Reshaping a nanobody against a BFD-like [2Fe-2S]-binding protein

The surface this nanobody covers is one face of an N-terminal helix, where hydrophobic and charged side chains mingle, together with nearby cysteine-bearing loops. It belongs to a BFD-like [2Fe-2S]-binding domain-containing protein from Bacillota, and the sequence used may be just one domain of it.

Target: MALEMEKYLKVRKAQVQGARTVDELKKISDIVIENEEELKEVETLIKNACKCKNVSIETIVEAVKNGADTVEKVGEVTKAGTGCGRCKGIISNIIENKR

Starting nanobody: QVQLQESGGGLVQAGGSLRLSCTTSGRTDSIEVLSWFRQAPGEEREFVGAIVWDDGTTYYADSVKGRFTISRDNAKNTFYLQMNSLKTEDTAVYYCAAYVFDTSGSAEEPDYWGQGTQVTVSS

Computed backbone of the complex, before any changes:
């Protein structure tokens, strides 16, 4: 079962604010995870940065640690943000925080 | 900066159909979810439906499920609300609204709103 829209939005906004794990998400969001199916969907979503290019947060973090210090450079290395642009907020957070 | 402009509202008889458009401009590549809300006189705004840009997943309020359909045309930066089998209780100002990913804050409220378009369903 897909996440409800409100829960989806809470995860994505928390990612922009720096959450990378479910524990971190719960510290900065009032999301309620009601069952194991929702937990699995949240765990999958929290690790994803760019769905349209299938780019994980981990891939972007490695690019940033290897010297990609702008959204454009991250896009050149990973393709994140080059299709739809929607993950640019997460990319910017990763550039700033290196995680 | 995202700008939203609704169009297509008007007067329609019960049982009829109407298609609303939401034209987006500005930083449209930042839109995560496009949503439709409506507000009748003396009532709070209520959620009508939404579409997640990435995968096209749609959500609908129970009161409109099966009658309203949200779609998008990425080439025109336009989202649509197709309203079928209209009822007098669908009379409201309809707003398109956007959730964007590059802002902080609550996931409960959209970040940008259009000006609204009136839909009036007569019996």
């Amino acid at each position: 079962m897909a996440l409800e829209m409100e829960k989806y939005l809470k995860v994505r906004k928390a990612q922009v604010q720096g959450a990378r794990t479910v524990d971190e998400l719960k510290k900065i969001s009032d999301i309620v995870i009601e069952n194991e199916e929702e937990l699995k969907e949240v765990e999958t979503l929290i690790k994803n940065a760019c769905k349209c290019k299938n780019v994980s947060i981990e891939t972007i973090v490695e690019a940033v640690k290897n010297g990609a210090d702008t959204v454009e450079k991250v896009g050149e290395v990973t393709k994140a943000g080059t299709g739809c642009g929607r993950c640019k907020g997460i990319i910017s957070n990763i550039i700033e925080n290196k995680r | 900066q995202v700008q939203l402009q609704e169009s297509g509202g008007g007067l329609v008889q019960a049982g009829g159909s109407l298609r609303l458009s939401c034209t987006t401009s500005g930083r449209t590549d930042s839109i995560e979810v496009l949503s439709w809300f409506r507000q009748a006189p003396g009532e709070e705004r209520e959620f009508v439906g939404a579409i997640v840009w990435d995968d096209g997943t749609t959500y609908y309020a129970d009161s409109v499920k099966g009658r309203f359909t949200i779609s998008r045309d990425n080439a025109k930066n336009t989202f649509y609300l197709q309203m079928n089998s209209l009822k007098t209780e669908d009379t409201a100002v309809y707003y398109c609204a956007a959730y964007v990913f590059d802002t902080s804050g609550s996931a409960e409220e959209p970040d940008y709103w259009g000006q609204g378009t009136q839909v009036t369903v007569s019996s």

Every structure and binding effect here is computed, not measured. Each candidate makes its swaps on the best design so far, the incumbent, and is compared with it. Residues are numbered sequentially along each chain, with no antibody scheme.

1. E32K/Y59A, in CDR1 and CDR2, is predicted to destabilize the complex severely. In the incumbent, Glu32 hydrogen-bonds to target Tyr8 and forms a salt bridge with target Arg12, while Tyr59 bonds to the target's Leu3 backbone and lies against its Glu4 and Met5. The candidate has no reliable pose. Lysine could repel the arginine and alanine gives up the ring, but their effects cannot be separated.

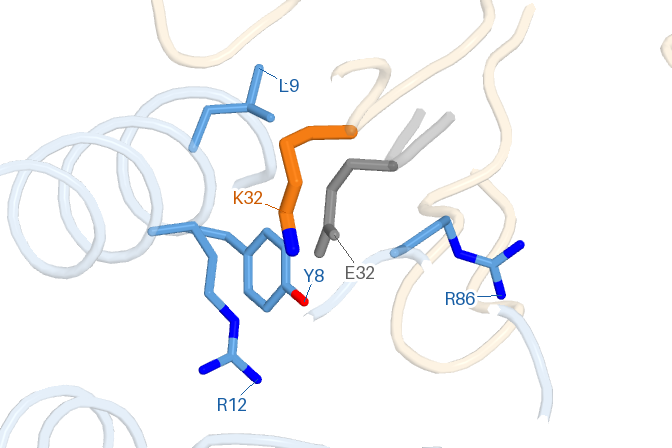
E32K with target Tyr8, Leu9, Arg12 and Arg86, showing the old side chain in gray, the new in orange and target residues in blue. Each close-up shows one of several predicted models, with close polar atoms joined by dashes; the text counts only contacts that most of the models share.

2. With V33I/F101E, predicted affinity falls. Val33 in CDR1 originally touches target Leu9, and Phe101 in CDR3 rests against target Arg12, Val16 and Ile90. Burying a carboxylate in place of that ring may be costly, though crowding from the isoleucine is also possible. The modelled placement is too uncertain to tell.

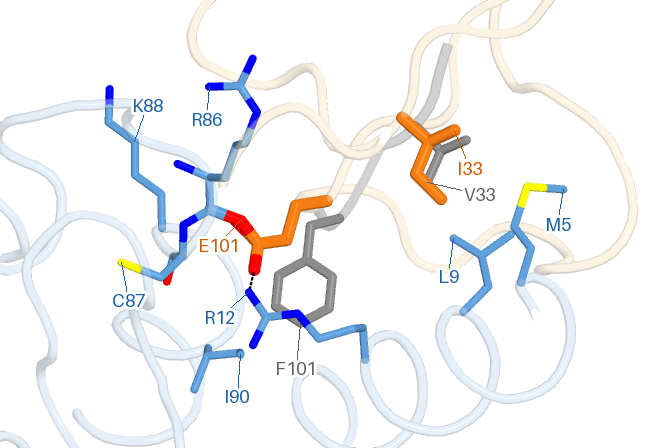
V33I and F101E with target residues including Leu9, Arg12 and Ile90.

3. T57I leaves predicted affinity about where it was. In CDR2, Thr57 has no lasting partner, whereas isoleucine reaches target Ala2. Elsewhere, binder Asp29 loses its salt bridge to target Lys88, which may offset the gain. The swap is not kept.

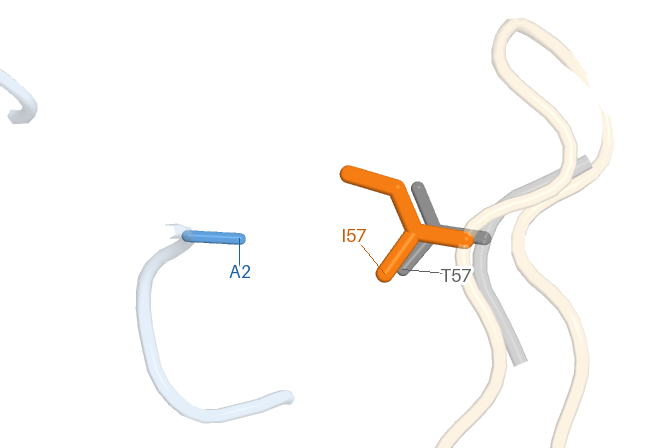
T57I with target Ala2.

4. I31V is expected to make little difference. This CDR1 position holds target Arg86 through a backbone hydrogen bond, which survives the shorter side chain. Binder Asp54 also gains a contact with target Cys84, to no evident benefit, and the incumbent stays.

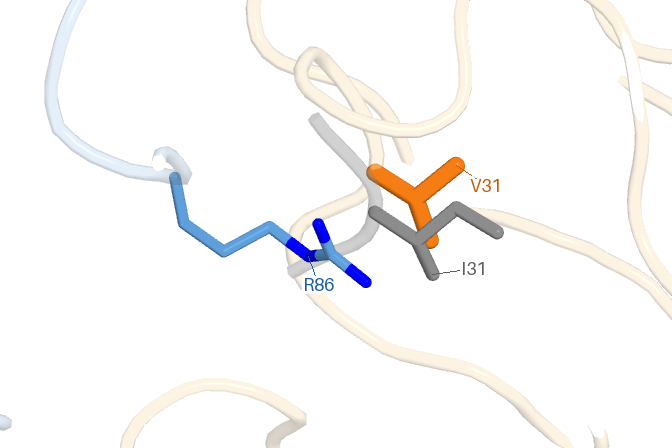
I31V with target Arg86.

5. V33F is expected to hurt. It puts a bulky ring where the binder's valine meets target Leu9, and no dependable bound arrangement emerges. Both candidates that enlarge this residue fare worse, suggesting limited room, although only this one tests the position alone.

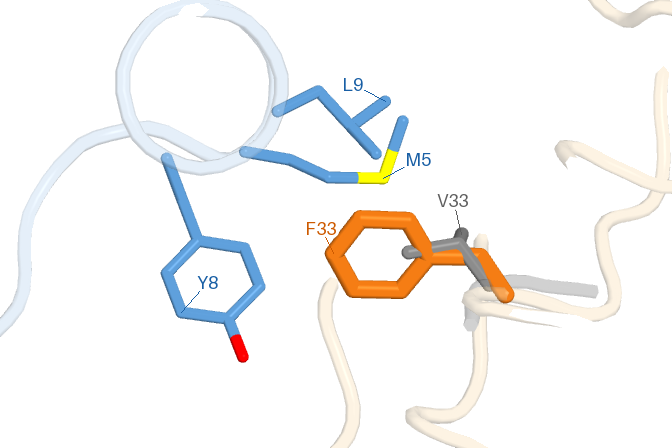
V33F with target Met5, Tyr8 and Leu9.

6. Predicted affinity holds roughly steady with G105W. The CDR3 glycine only grazes target Lys13, while tryptophan leans on target Gln17. Binder Ser106 adds a backbone hydrogen bond to target Lys13, and binder Val33 reaches target Met5. The extra contacts bring no clear advantage, so the starting design remains the incumbent.

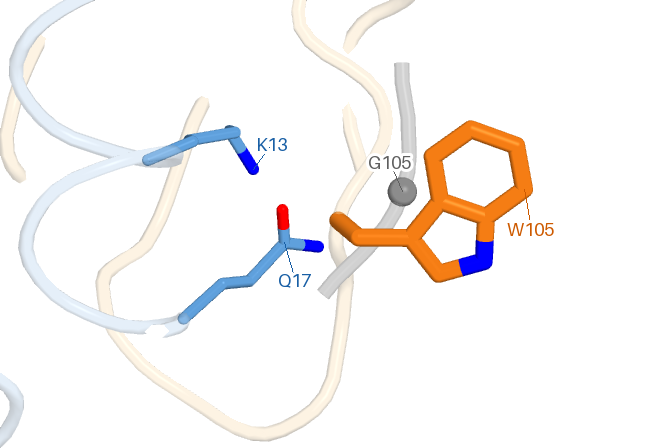
G105W with target Lys13 and Gln17.

7. D54Q/D111S is predicted to stabilize the complex, and it becomes the incumbent. Asp54 in CDR2 simply rests against target Lys51. The longer, neutral glutamine keeps that contact, hydrogen-bonds to the lysine's backbone and also reaches target Arg86. In CDR3, Ser111 gives up the aspartate's salt bridge to target Lys13 and finds no steady replacement. Glutamine's added reach is a plausible explanation, but neither swap is tested alone.

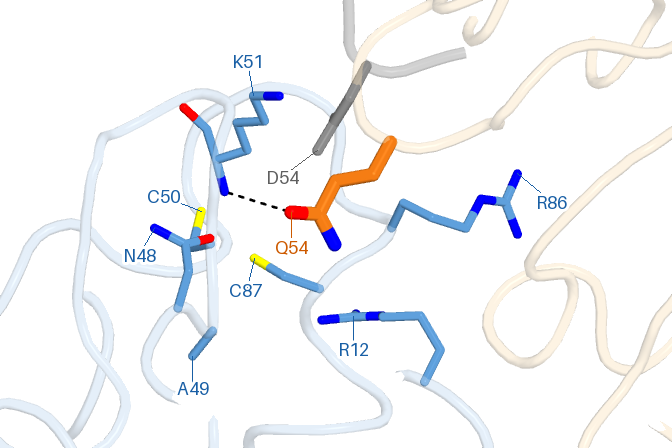
D54Q with target residues including Cys50, Lys51 and Arg86.

8. I31D/Y59M lowers predicted affinity and is dropped. Binder Asp31 hydrogen-bonds to target Tyr8 and the target's Arg86 backbone, and it forms a salt bridge with target Arg12. However, binder Glu32 loses its own bridge to that arginine, so the two acids may be competing. In CDR2, Met59 still touches target Met5 but lacks tyrosine's hold on target Leu3 and Glu4. Either loss could matter.

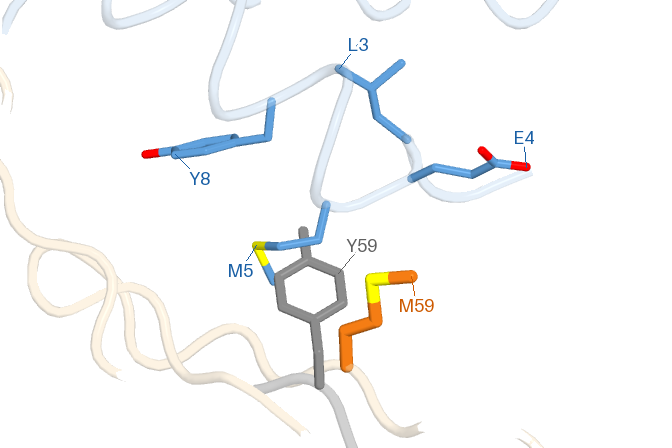
Y59M with target Leu3, Glu4, Met5 and Tyr8.

9. V100Y/F101I, both in CDR3, is expected to help and is carried forward. Binder position 100 has no steady target partner before or after. Binder Ile101 keeps phenylalanine's contacts with target Arg12, Lys13 and Val16 but leaves target Leu9, which binder Glu32 now touches. Target Met5 trades binder Ala50 for Val33, and binder Glu108 gains a salt bridge to target Lys10. The loop may settle better against the helix, with the credit belonging to the pair.

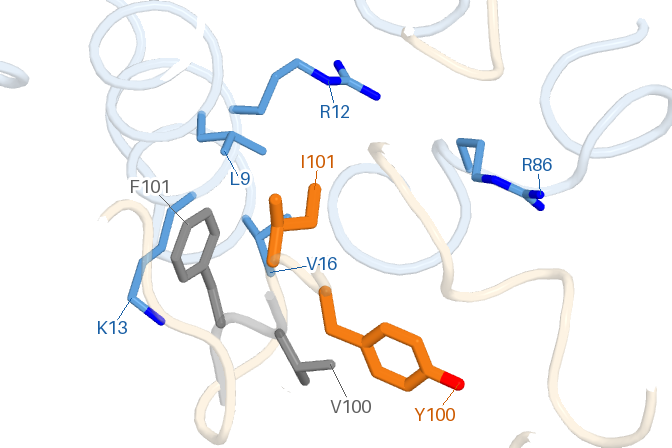
V100Y and F101I with target Leu9, Arg12, Lys13, Val16 and Arg86.

10. V52I is predicted to be about neutral. Valine and isoleucine both sit against target Tyr8 from this CDR2 position, so the extra carbon seems tolerated without finding anything new. The incumbent keeps valine.

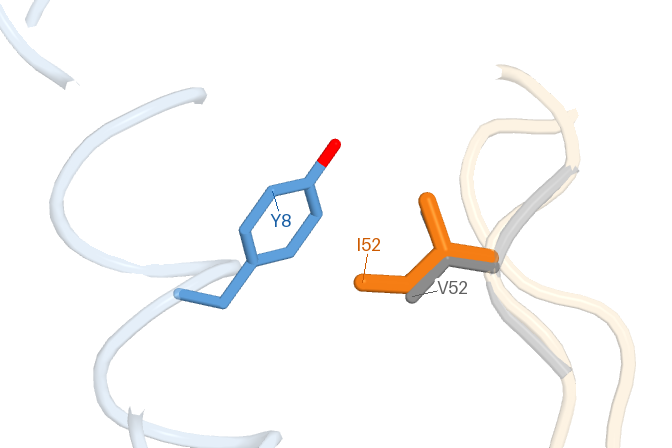
V52I with target Tyr8.

11. I31R/T103S is predicted to destabilize the complex. Binder Arg31 merely brushes target Arg86, and the backbone hydrogen bonds to that residue from binder positions 28, 29 and 31 disappear, perhaps because the two arginines repel. There are gains: binder Glu32 pairs with target Arg86, and CDR3's Ser103 makes a backbone hydrogen bond to target Lys13, which threonine hardly reached. They apparently do not compensate, and neither swap is kept.

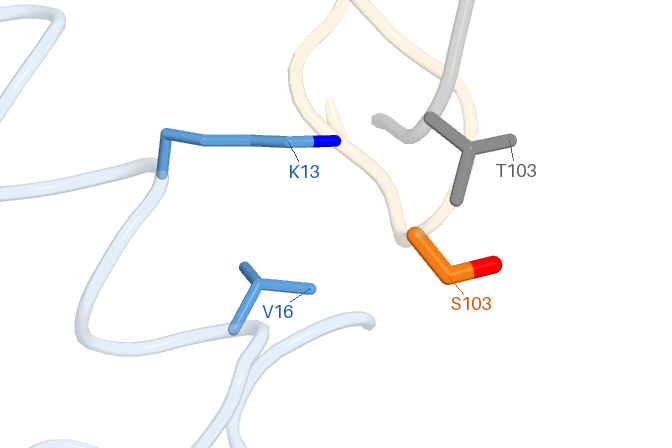
T103S with target Lys13 and Val16.

12. Predicted affinity rises with W53Q, giving a new incumbent. Both side chains lie against target Arg86 from CDR2, so the differences show up nearby. Binder Gln54 gains a hydrogen bond to target Tyr8, and binder Asp29 bonds backbone to backbone with target Gly85. Meanwhile, binder Thr28 and Asp29 lose their backbone bonds to target Arg86, and binder Val33 leaves target Tyr8. A slimmer, polar side chain may let the neighboring loops find a better fit.

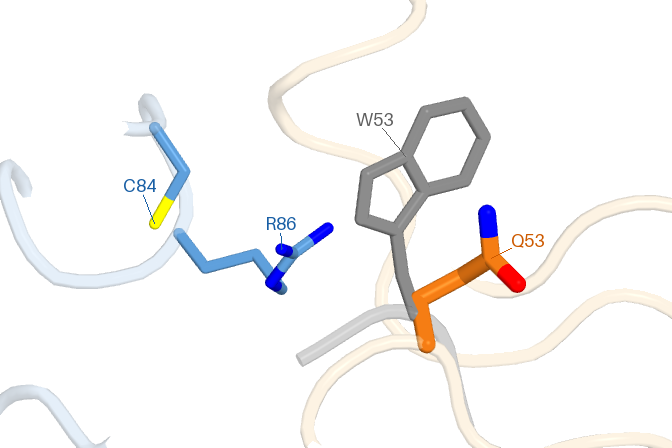
W53Q with target Cys84 and Arg86.

13. D55M/S104G is expected to hurt badly. In CDR2, methionine touches target Tyr8 and Lys51 but cannot reproduce aspartate's salt bridge to the lysine. In CDR3, glycine loses serine's faint contact with target Lys13 and may loosen the loop. Binder Glu32, Tyr99 and Ile101 each lose some packing against the helix, although binder Ala50 and Val52 pick up target Met5. The missing charge pair is a likely contributor, but it is not isolated.

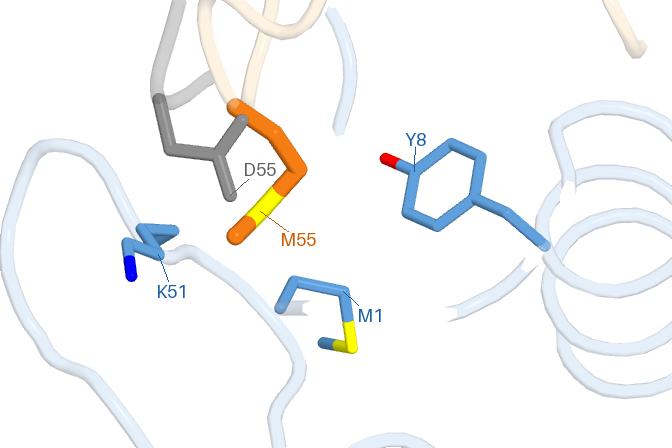
D55M with target Met1, Tyr8 and Lys51.

14. A107E raises predicted affinity and joins the incumbent. The CDR3 alanine touches target Leu9 and Lys10, and glutamate keeps both while extending to target Lys13. Binder Ser30 also comes against target Gly85. A longer, acidic side chain plausibly suits a spot flanked by lysines, even though no salt bridge is modelled for it.

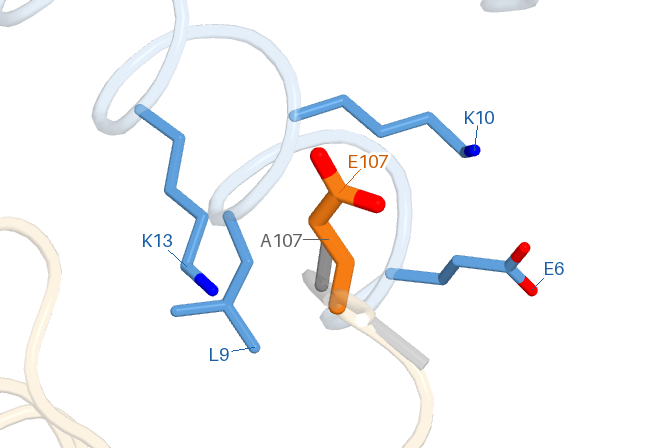
A107E with target Glu6, Leu9, Lys10 and Lys13.

15. With T57I/E108R, predicted affinity scarcely moves, and the incumbent stands. Binder position 57 has no steady contact in either design. In CDR3, Glu108 sits near the like charge of target Glu6. Arginine turns that into a salt bridge but lands near target Lys10, so it may just exchange one repulsion for another.

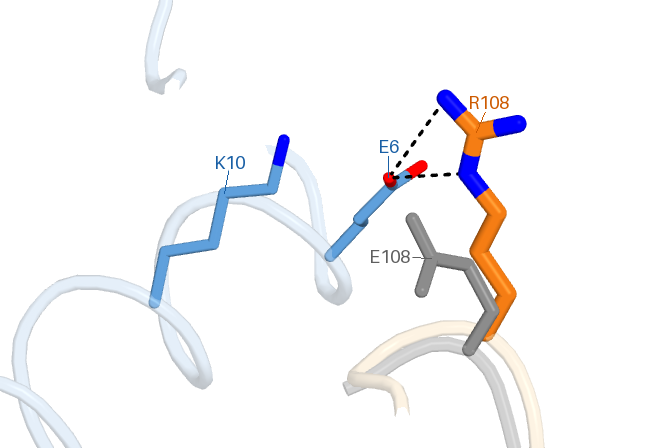
E108R with target Glu6 and Lys10.

16. T57I, made alone on the current incumbent, is expected neither to help nor to hurt. Isoleucine again reaches target Ala2 where threonine has no stable partner. This contact at the tip of the target's chain appears to be worth little, and threonine stays.

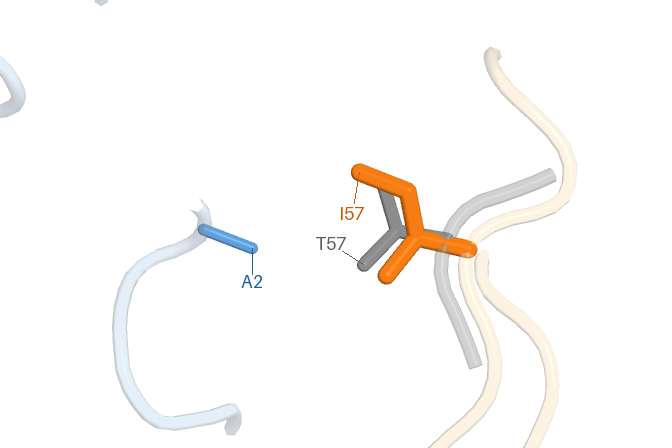
T57I with target Ala2.

The best design overall is candidate 14, which carries W53Q/D54Q/V100Y/F101I/A107E/D111S. It is predicted to bind far better than the starting nanobody, and its interface is modelled with confidence.

Final nanobody: QVQLQESGGGLVQAGGSLRLSCTTSGRTDSIEVLSWFRQAPGEEREFVGAIVQQDGTTYYADSVKGRFTISRDNAKNTFYLQMNSLKTEDTAVYYCAAYYIDTSGSEEEPSYWGQGTQVTVSS

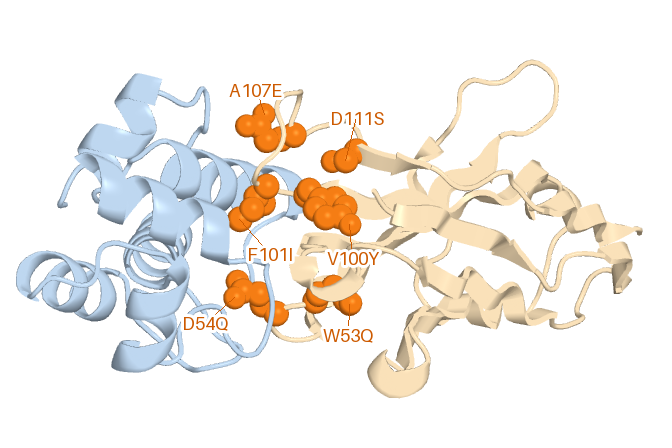
The whole final complex, with the target in pale blue, the binder in pale orange and side chains that differ from the start as orange spheres.

Along the target's helix, the predictions favor a close hydrophobic fit supported by acidic side chains. Binder Phe47, Tyr59 and Tyr99 surround target Met5, with Tyr59 also bonding to the target's backbone. Small binder Val33 meets target Leu9, and either valine or isoleucine at binder position 52 suits target Tyr8. Binder Ile101, favored together with Tyr100, covers target Arg12, Lys13 and Val16. Among the acids, binder Glu32 engages target Tyr8 and Arg12, while binder Glu107 lies against target Lys10 and Lys13.

At the target's loops, the predictions favor polar residues: glutamine at binder position 53, another at 54 (adopted alongside Ser111), and binder Asp55 paired with target Lys51. CDR1 adds backbone hydrogen bonds to target Gly85 and Arg86, with isoleucine or valine serving about equally at binder position 31.

The predictions argue against a bulky ring at binder position 33. On the less certain evidence of paired swaps, they also discourage a charge at binder position 31, an acid at 101, and the loss of the binder's Glu32, Asp55 or Tyr59. Extra hydrophobic contacts from binder positions 57 and 105 bring no clear predicted gain, so fit at the existing site appears to matter more than covering additional surface.